# Substitutions in an antibody Fv against a streptococcal DUF4298 protein

The surface this antibody covers is a helical stretch of a DUF4298 domain-containing protein from Streptococcus. Glutamates and arginines lie along it among amide side chains and nonpolar patches of methionine, valine, leucine and phenylalanine.

Target sequence: MSQETEHITQMEKQLTQQLMWLNVMEQQVRLGFEQLTRAEELFAYYGSQQWREHLALDEAGKLPSGLKRGVLSEDGIYNALLDYKELAEDLIALGQQMQEVLAKTADHA

Starting Fv: VH: EVQLQQSGPELVRPGASMKISCKASGYTFTSFNMNWVKQSHGKNLEWIGLIITYPGRASYNQKFKGKATLTVDKSSSTAYMELLSLTSEDSAVYYCARRSDESLTGFGFTYWGQGTTLTVSS VL: QAVVTQESALTTSPGETVTLTCRSSTGAVATANFPNWVQEKPDHLFTGLIGGTSNRAPGVPARFSGSLIGDKAALTITGAQTEDEAIYFCALYINRNWVFGGGTKLTVL

Predicted complex (target, then binder):
Amino acid sequence: MSQETEHITQMEKQLTQQLMWLNVMEQQVRLGFEQLTRAEELFAYYGSQQWREHLALDEAGKLPSGLKRGVLSEDGIYNALLDYKELAEDLIALGQQMQEVLAKTADHA
Amino acid sequence: EVQLQQSGPELVRPGASMKISCKASGYTFTSFNMNWVKQSHGKNLEWIGLIITYPGRASYNQKFKGKATLTVDKSSSTAYMELLSLTSEDSAVYYCARRSDESLTGFGFTYWGQGTTLTVSS
Amino acid sequence: QAVVTQESALTTSPGETVTLTCRSSTGAVATANFPNWVQEKPDHLFTGLIGGTSNRAPGVPARFSGSLIGDKAALTITGAQTEDEAIYFCALYINRNWVFGGGTKLTVL
């Protein structure tokens, strides 16, 4: 097997992996934009007057026993907010690094 | 109840432009992207594009770049598609469509508008 | 450009199991193509059944299931009903585009 054949095979494998990754990430980015409104609503709810009123109902035992209410826990929404912030920073960093790859490899003129 | 109510049928001359509306109700408009689909010959479906309803950014099928323009009016929960430089090949039924909220991996075409028939007559 | 191919027509009877398939000209259908199945009934009544290979939309009867079989996406109707008579389209996400198949006309009885 020639060095040329080995290099072509390696590049073909990398092309295949890139196309699969791009396909998944493009859909996740589109879905991510849909999350902006949901995130605004959830994070605005945390610590709001309504949230405190709901927490008071829970503390008074006035909520159905089977109700899922992790949003009323001390740190449920707060931990999601921290994770959201970390992800936003990571996405910005990844986007910048992808642009650096394009700049390093681009030679159009 | 998710509902997508489209504007009514249109008869237009070649070379004109026209705009189809898709009014959404029963959900938070900015929490879901909106797809547009063309149906020719009563059977063939083609994806035209997607509008990201917040902040209002569109992505298009290559075949429809320059033909279609996707926009939104968030205050009225309405998506729009404008078709330009109409020819007889643009005669079709056009749909808006939204994905379900059932799975974060369930992209696609769950809820559809009733369709808007466009006839381009010479 | 990618072509997505479906059976033109299939016939089944009430109570029978029928499987519709969806093939891509670009290669084996994978989860990264996010196979979707959509039903069209008379007067342009469209309803999404399945997204992301196997995820059933709300209110879709359990007799509808989605899968990958070999190199194809598949929609299986287990115990077909007369009201399942319709045209069924698949859609695959390929190269930043959704590509629809030509549709399968399913006749029940």
């Amino acid at each position: 097997m020639s060095q040329e054949t080995e290099h072509i095979t390696q590049m073909e494998k990398q092309l295949t992996q890139q196309l699969m990754w791009l396909n998944v990430m493009e859909q996740q980015v589109r879905l991510g934009f849909e999350q902006l409104t949901r995130a605004e609503e959830l994070f605005a709810y945390y610590g709001s007057q309504q949230w405190r009123e709901h927490l008071a109902l829970d503390e008074a035992g006035k909520l159905p026993s089977g109700l899922k209410r992790g949003v009323l826990s001390e740190d449920g929404i707060y931990n999601a907010l921290l994770d959201y912030k970390e992800l936003a920073e990571d996405l910005i960093a990844l986007g910048q690094q992808m642009q650096e790859v394009l700049a390093k490899t681009a030679d159009h003129a | 109840e998710v509902q997508l109510q489209q504007s009514g049928p249109e008869l237009v001359r070649p070379g004109a432009s026209m705009k189809i509306s898709c009014k959404a109700s029963g959900y938070t408009f900015t929490s879901f992207n909106m797809n547009w689909v063309k149906q020719s010959h009563g059977k063939n479906l083609e994806w035209i594009g997607l509008i990201i309803t917040y902040p209002g950014r569109a992505s298009y099928n290559q075949k429809f770049k320059g033909k279609a323009t996707l926009t939104v009016d968030k205050s009225s929960s309405t998506a729009y598609m404008e078709l330009l430089s109409l020819t007889s090949e643009d005669s079709a039924v056009y749909y808006c469509a939204r994905r379900s909220d059932e799975s974060l991996t369930g992209f696609g075409f769950t809820y559809w508008g009733q369709g808007t028939t466009l006839t381009v007559s010479s | 450009q990618a072509v997505v191919t479906q059976e033109s027509a299939l016939t089944t009877s009430p109570g029978e199991t029928v499987t519709l398939t969806c093939r891509s000209s670009t290669g084996a259908v994978a989860t990264a193509n996010f196979p979707n199945w959509v039903q069209e009934k008379p007067d342009h009544l469209f309803t999404g059944l399945i997204g992301g290979t196997s995820n059933r939309a709300p209110g879709v009867p359990a007799r509808f299931s989605g899968s990958l079989i070999g190199d194809k996406a598949a929609l299986t109707i287990t115990g077909a009903q007369t009201e399942d008579e319709a045209i069924y389209f698949c859609a695959l996400y390929i190269n930043r585009n959704w590509v629809f198949g030509g549709g399968t006309k399913l006749t029940v009885l």

Nothing here is measured: every structure and outcome is a computed prediction. Binder residues are marked VH (heavy chain) or VL (light chain), and numbering runs sequentially along each chain, without an antibody numbering scheme. A script chooses the substitutions, and each trial is compared with the reference, the best design so far.

In the starting model, VL covers target N23 to R30, while VH reaches from target Q27 to R38.

## Trial 1: VH F32P + VL W98M

The ranking hardly moves, and the starting design remains the reference. VH F32 rests against target R38, whereas proline only grazes target E34, and neighbouring VH T30 and S31 lose their backbone hydrogen bonds. VL W98 has just a marginal contact with target Q27 to give up. The contacts do not explain why the losses cost so little.

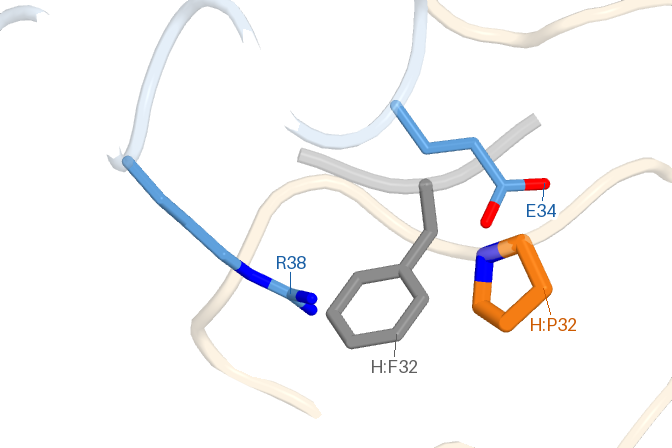
VH F32P near target E34 and R38, with the old side chain gray, the new one orange and target residues blue. In every panel, a dashed line is a polar contact in that particular model; the text counts only contacts that most of the models share.

## Trial 2: VH T30N + VL Y93F

This pair ranks higher and becomes the reference. VH N30 lies against target T37 without threonine's hydrogen bonds. VL F93, lacking tyrosine's hydroxyl, gives up hydrogen bonds to target E26 and R30 but fits against both, as well as target N23 and Q27. VL R96 gains a backbone hydrogen bond to target N23. The ring may matter more than the hydroxyl, though neither substitution is tested alone.

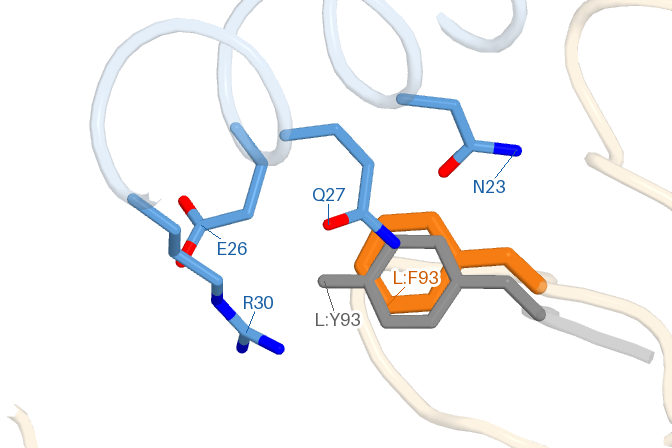
VL Y93F among target N23, E26, Q27 and R30.

## Trial 3: VH L50I + VH Y54Q + VH R57D + VH R99E

The variant ranks far lower and is dropped. In the reference, VH L50 meets target R30, VH Y54 meets target L36, VH R57 skims target F33, and VH R99 forms a salt bridge with target E34. The variant cannot be placed reliably, so its contacts are unknown. Putting glutamate opposite target E34 plausibly turns attraction into repulsion, but any of the four could contribute.

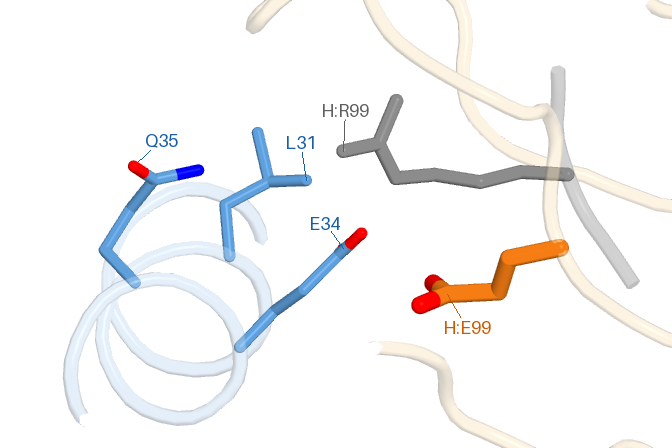
VH R99E with target L31, E34 and Q35.

## Trial 4: VH F32V + VH L104T + VH F107N + VL I94V

Binding is predicted to weaken sharply, so the reference stands. Beforehand, VH L104 and F107 cover target L31, with VH F107 also reaching target Q27. VH F32 contacts target E34, and VL I94 brushes target N23. No dependable pose emerges afterwards. Smaller polar side chains would probably shield target L31 poorly, although that effect is not isolated.

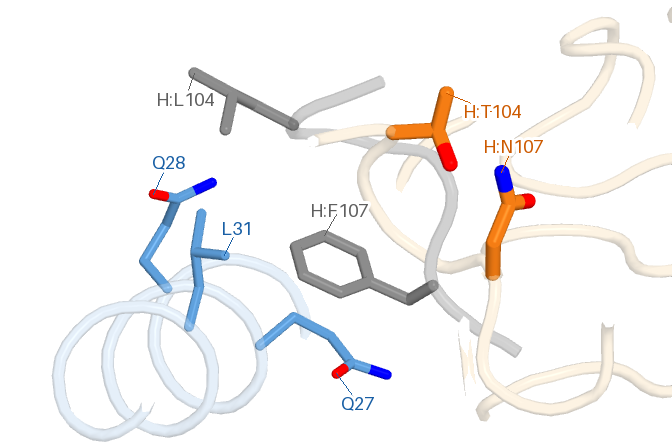
VH F107N and L104T, laid onto the reference pose, with target Q27, Q28 and L31.

## Trial 5: VH N33R + VH F107S

This design falls far below the reference and is discarded. VH N33 normally hydrogen-bonds to the backbone of target R30 and, through its own backbone, to target E34. Arginine may be too long for so close a fit, while serine cannot match the VH F107 ring against target Q27 and L31. With the variant's position uncertain, both explanations are inferences.

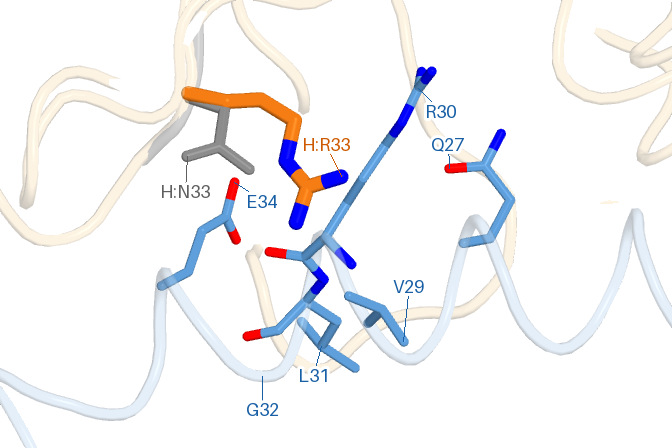
VH N33R, laid onto the reference pose, with target residues including R30, L31 and E34.

## Trial 6: VH L104F + VL F93Y

The pair ranks lower and is not kept. It enlarges the side chain beside target L31 and restores the hydroxyl near target E26 and R30. Crowding at the leucine or a partial reversal of trial 2 could be responsible, but there is no trustworthy pose to distinguish them.

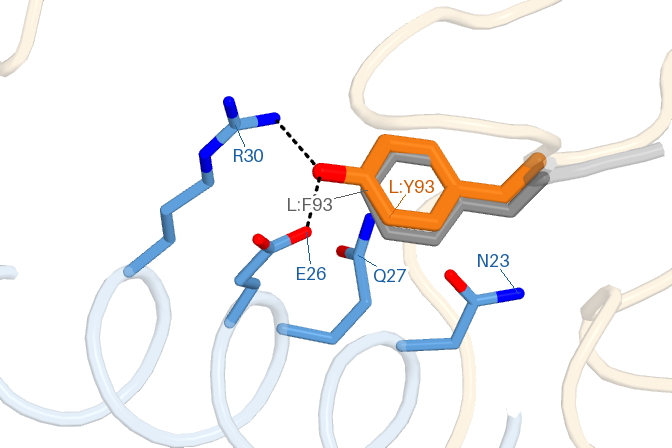
VL F93Y beside target N23, E26, Q27 and R30.

## Trial 7: VH I52L

Predicted binding is essentially unchanged, and the reference keeps isoleucine. Leucine preserves the contact with target F33 and also reaches target R30. Other contacts appear, including VH R99 against target L31, yet they bring no clear advantage. Either aliphatic shape seems to suit this spot.

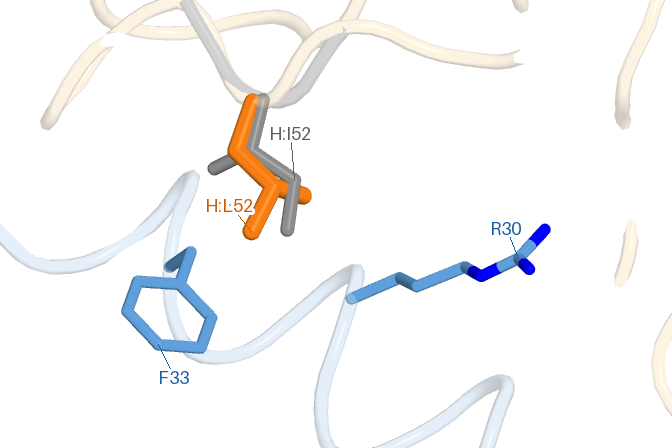
VH I52L with target R30 and F33.

## Trial 8: VH R57G

The result is level with the reference, which stays. Arginine only skims target F33 and glycine makes no lasting contact, while VH N30 loses its contact with target T37. Removing a whole charged side chain to so little effect suggests that this position is peripheral.

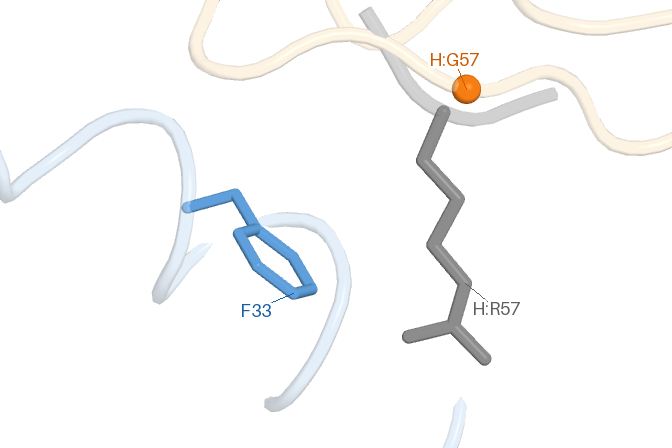
VH R57G near target F33.

## Trial 9: VH S31Y + VH F32D

These substitutions are predicted to weaken binding and are set aside. In the reference, VH S31 makes a backbone hydrogen bond to target R38, and VH F32 lies against target E34. The new contacts cannot be assigned with confidence. Aspartate might repel target E34, but this trial cannot separate its effect from the tyrosine's.

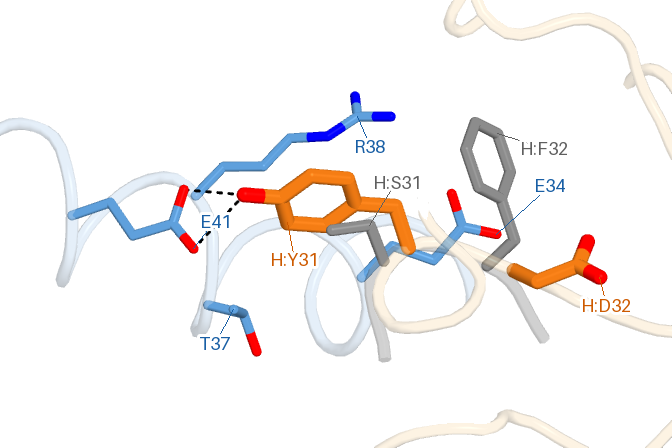
VH S31Y and F32D with target E34, T37, R38 and E41.

## Trial 10: VH P55V

The modelled interface improves, and valine is carried forward. Like proline, it sits against target F33. The differences appear elsewhere: VH Y54 gains a hydrogen bond to target E40, and VH N30 loses contact with target T37. Releasing proline's backbone constraint may let the loop position the adjacent tyrosine better.

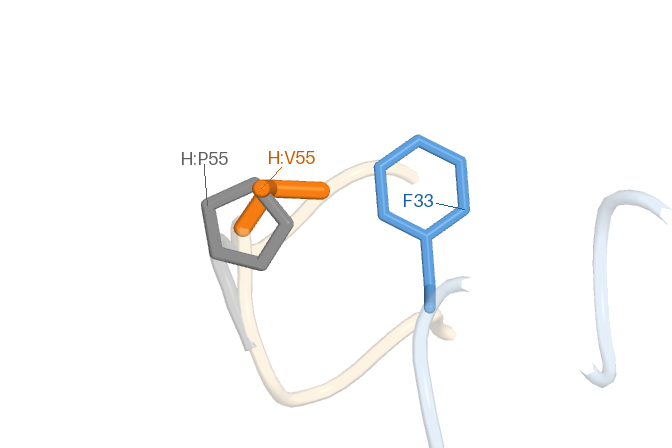
VH P55V against target F33.

## Trial 11: VH S31F + VL F93Y

The pair ranks about the same and is not adopted. VH F31 keeps serine's backbone hydrogen bond and spreads across target T37, R38 and E41, though VH F32 loses contact with target R38. VL Y93 regains hydrogen bonds to target E26 and R30, but VL R96 loses its backbone bond to target N23 and sits near the like-charged target R30. A gain in one chain may offset a loss in the other.

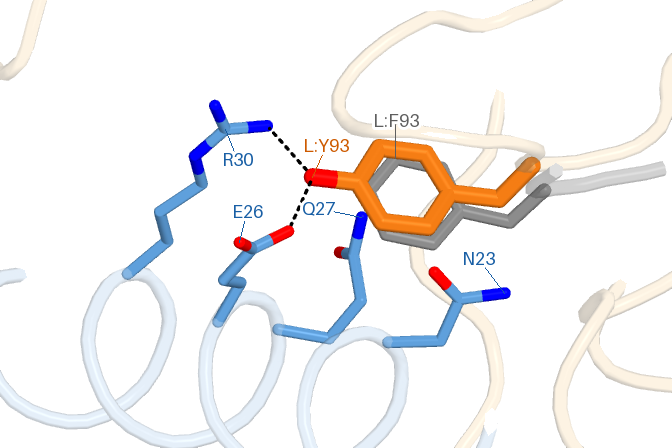
VL F93Y with target N23, E26, Q27 and R30.

## Trial 12: VL I94F + VL R96K

Together these are predicted to strengthen binding, and both enter the reference. VL F94 is as marginal at target N23 as isoleucine. VL K96 retains the salt bridge with target E26 and exchanges a backbone hydrogen bond to target N23 for one to target R30, which also gains a bond from VH S59. The visible changes centre on the lysine, but the credit belongs to the pair.

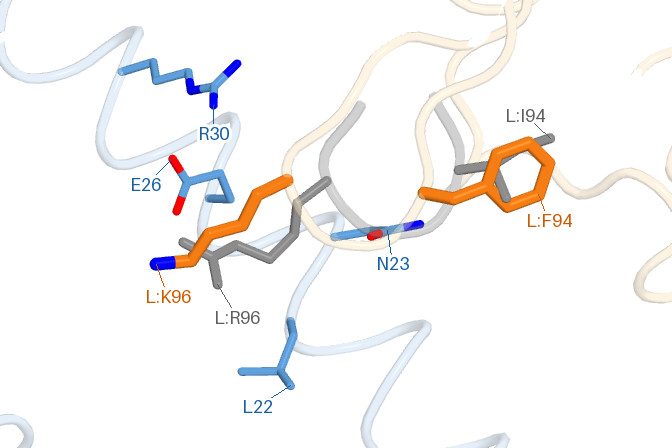
VL R96K and I94F with target L22, N23, E26 and R30.

## Trial 13: VH L50E + VL N95L

The modelled interface deteriorates, leaving the reference in place. VH E50 turns leucine's contact with target R30 into a salt bridge. VL L95 keeps the backbone bond to target N23 and adds contact with target L22. However, VL F93 and K96 both lose their hold on target R30. The new charge pair may not repay those losses and the cost of stripping water from a carboxylate.

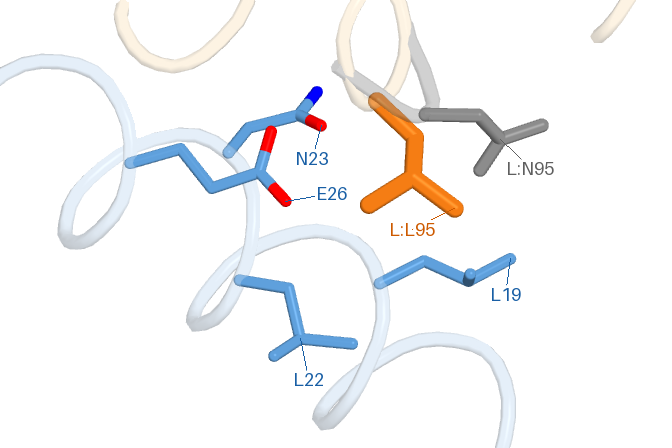
VL N95L with target L19, L22, N23 and E26.

## Trial 14: VH S31Y + VH I52L

The combination ranks higher and takes over as the reference. VH Y31 keeps the backbone bond to target R38, lies across target T37, R38 and E41, and hydrogen-bonds to that glutamate. VH L52 adds contact with target R30, while VH N30 and Y54 settle against target T37 and E40, respectively. Since VH I52L alone is neutral in trial 7, tyrosine is the likelier contributor, although the background differs. That also casts suspicion on VH F32D in trial 9.

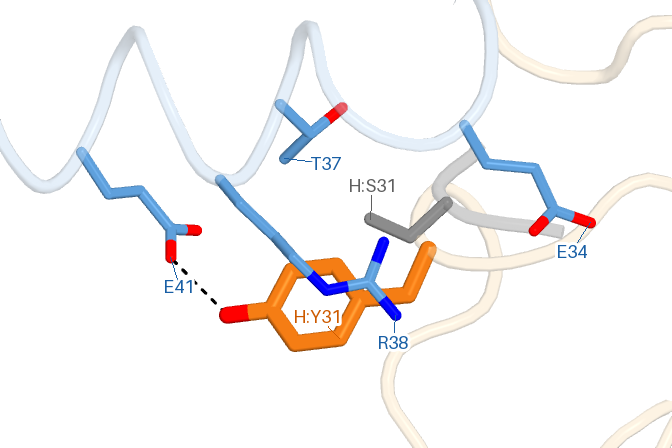
VH S31Y with target E34, T37, R38 and E41.

## Trial 15: VH Y31E + VH L50D

Predicted binding weakens, and neither acid is retained. VH E31 forms a salt bridge with target R38, but replaces tyrosine's hydrogen bond to target E41 with a close approach of like charges. VH D50 pairs with target R30. Elsewhere, VL A32 loses its backbone bond to target N23. As in trial 13, new salt bridges accompany a lower rank, perhaps because the target's arginines have acidic neighbours.

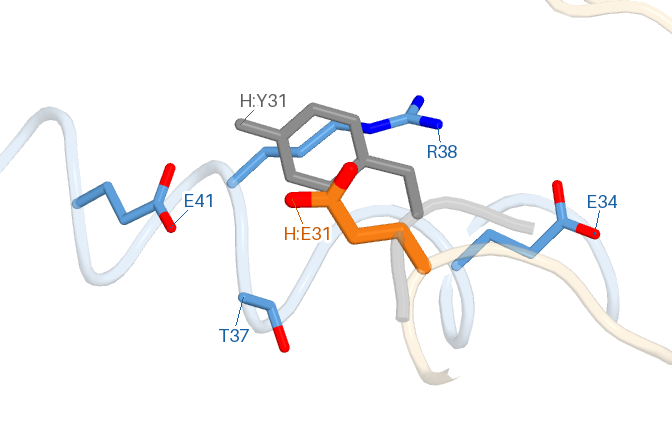
VH Y31E with target E34, T37, R38 and E41.

## Trial 16: VH N30T + VH F32V + VH R57K + VL A32T

The modelled interface improves, and all four are kept. VH T30 recovers a hydrogen bond to target T37. VH V32 maintains phenylalanine's contact with target E34, to which VH N33 gains a hydrogen bond. VH K57 lacks even arginine's faint contact with target F33. VL T32 keeps alanine's contacts with target M20 and N23 and extends to target V24. No single cause is isolated, but VH F32V now looks unlikely to explain trial 4 by itself.

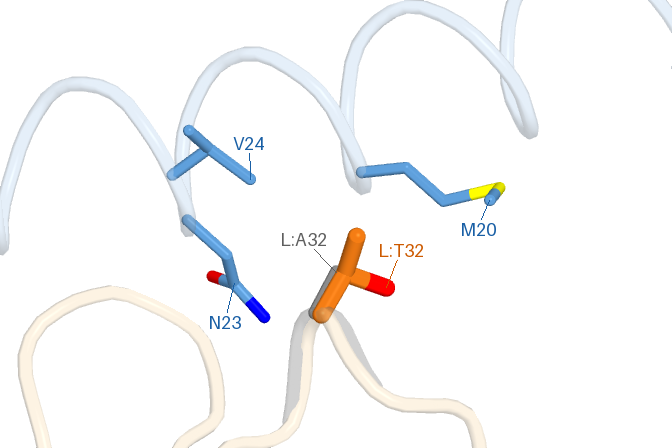
VL A32T with target M20, N23 and V24.

## The resulting design

The design from trial 16 is the best overall and ranks far higher than the start, with a confidently predicted interface. It carries VH S31Y + F32V + I52L + P55V + R57K and VL A32T + Y93F + I94F + R96K.

Final Fv: VH: EVQLQQSGPELVRPGASMKISCKASGYTFTYVNMNWVKQSHGKNLEWIGLILTYVGKASYNQKFKGKATLTVDKSSSTAYMELLSLTSEDSAVYYCARRSDESLTGFGFTYWGQGTTLTVSS VL: QAVVTQESALTTSPGETVTLTCRSSTGAVATTNFPNWVQEKPDHLFTGLIGGTSNRAPGVPARFSGSLIGDKAALTITGAQTEDEAIYFCALFFNKNWVFGGGTKLTVL

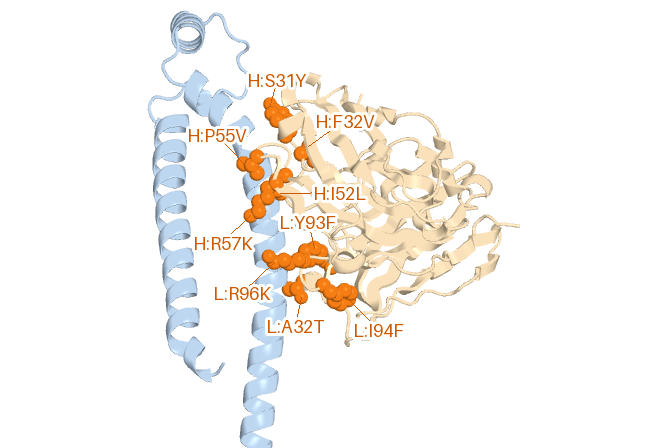
The whole final complex, with the target pale blue, the binder pale orange and side chains that differ from the start as orange spheres.

## What this target wants from a binder

The predictions favor nonpolar cover along the helical face, supported by well-placed polar groups. Aliphatic VH L50, L52 and V55 cover target R30 and F33, with valine the only substitution that improves the ranking on its own. VH L104 and F107 meet target L31 and Q27. The rings of VL F34 and F93, with the small VL T32, cover the stretch from target M20 to R30. At the other end, VH Y31 and Y54 combine broad contact with hydrogen bonds to target E41 and E40.

The highest-ranked model also keeps compact VH N33 against the target backbone, along with salt bridges from VH R99 to target E34, VH D101 to target R38 and VL K96 to target E26. VH position 57 appears tolerant, and VH position 32 does not need a ring.

The predictions argue against acids at VH 31, 32, 50 and 99, arginine at VH 33, threonine or phenylalanine at VH 104, and small polar residues at VH 107. These warnings all come from combined substitutions, so each is provisional. On this surface of mixed charges, the models favor keeping the existing charge pairs and refining the fit around them over adding acids opposite the target's arginines.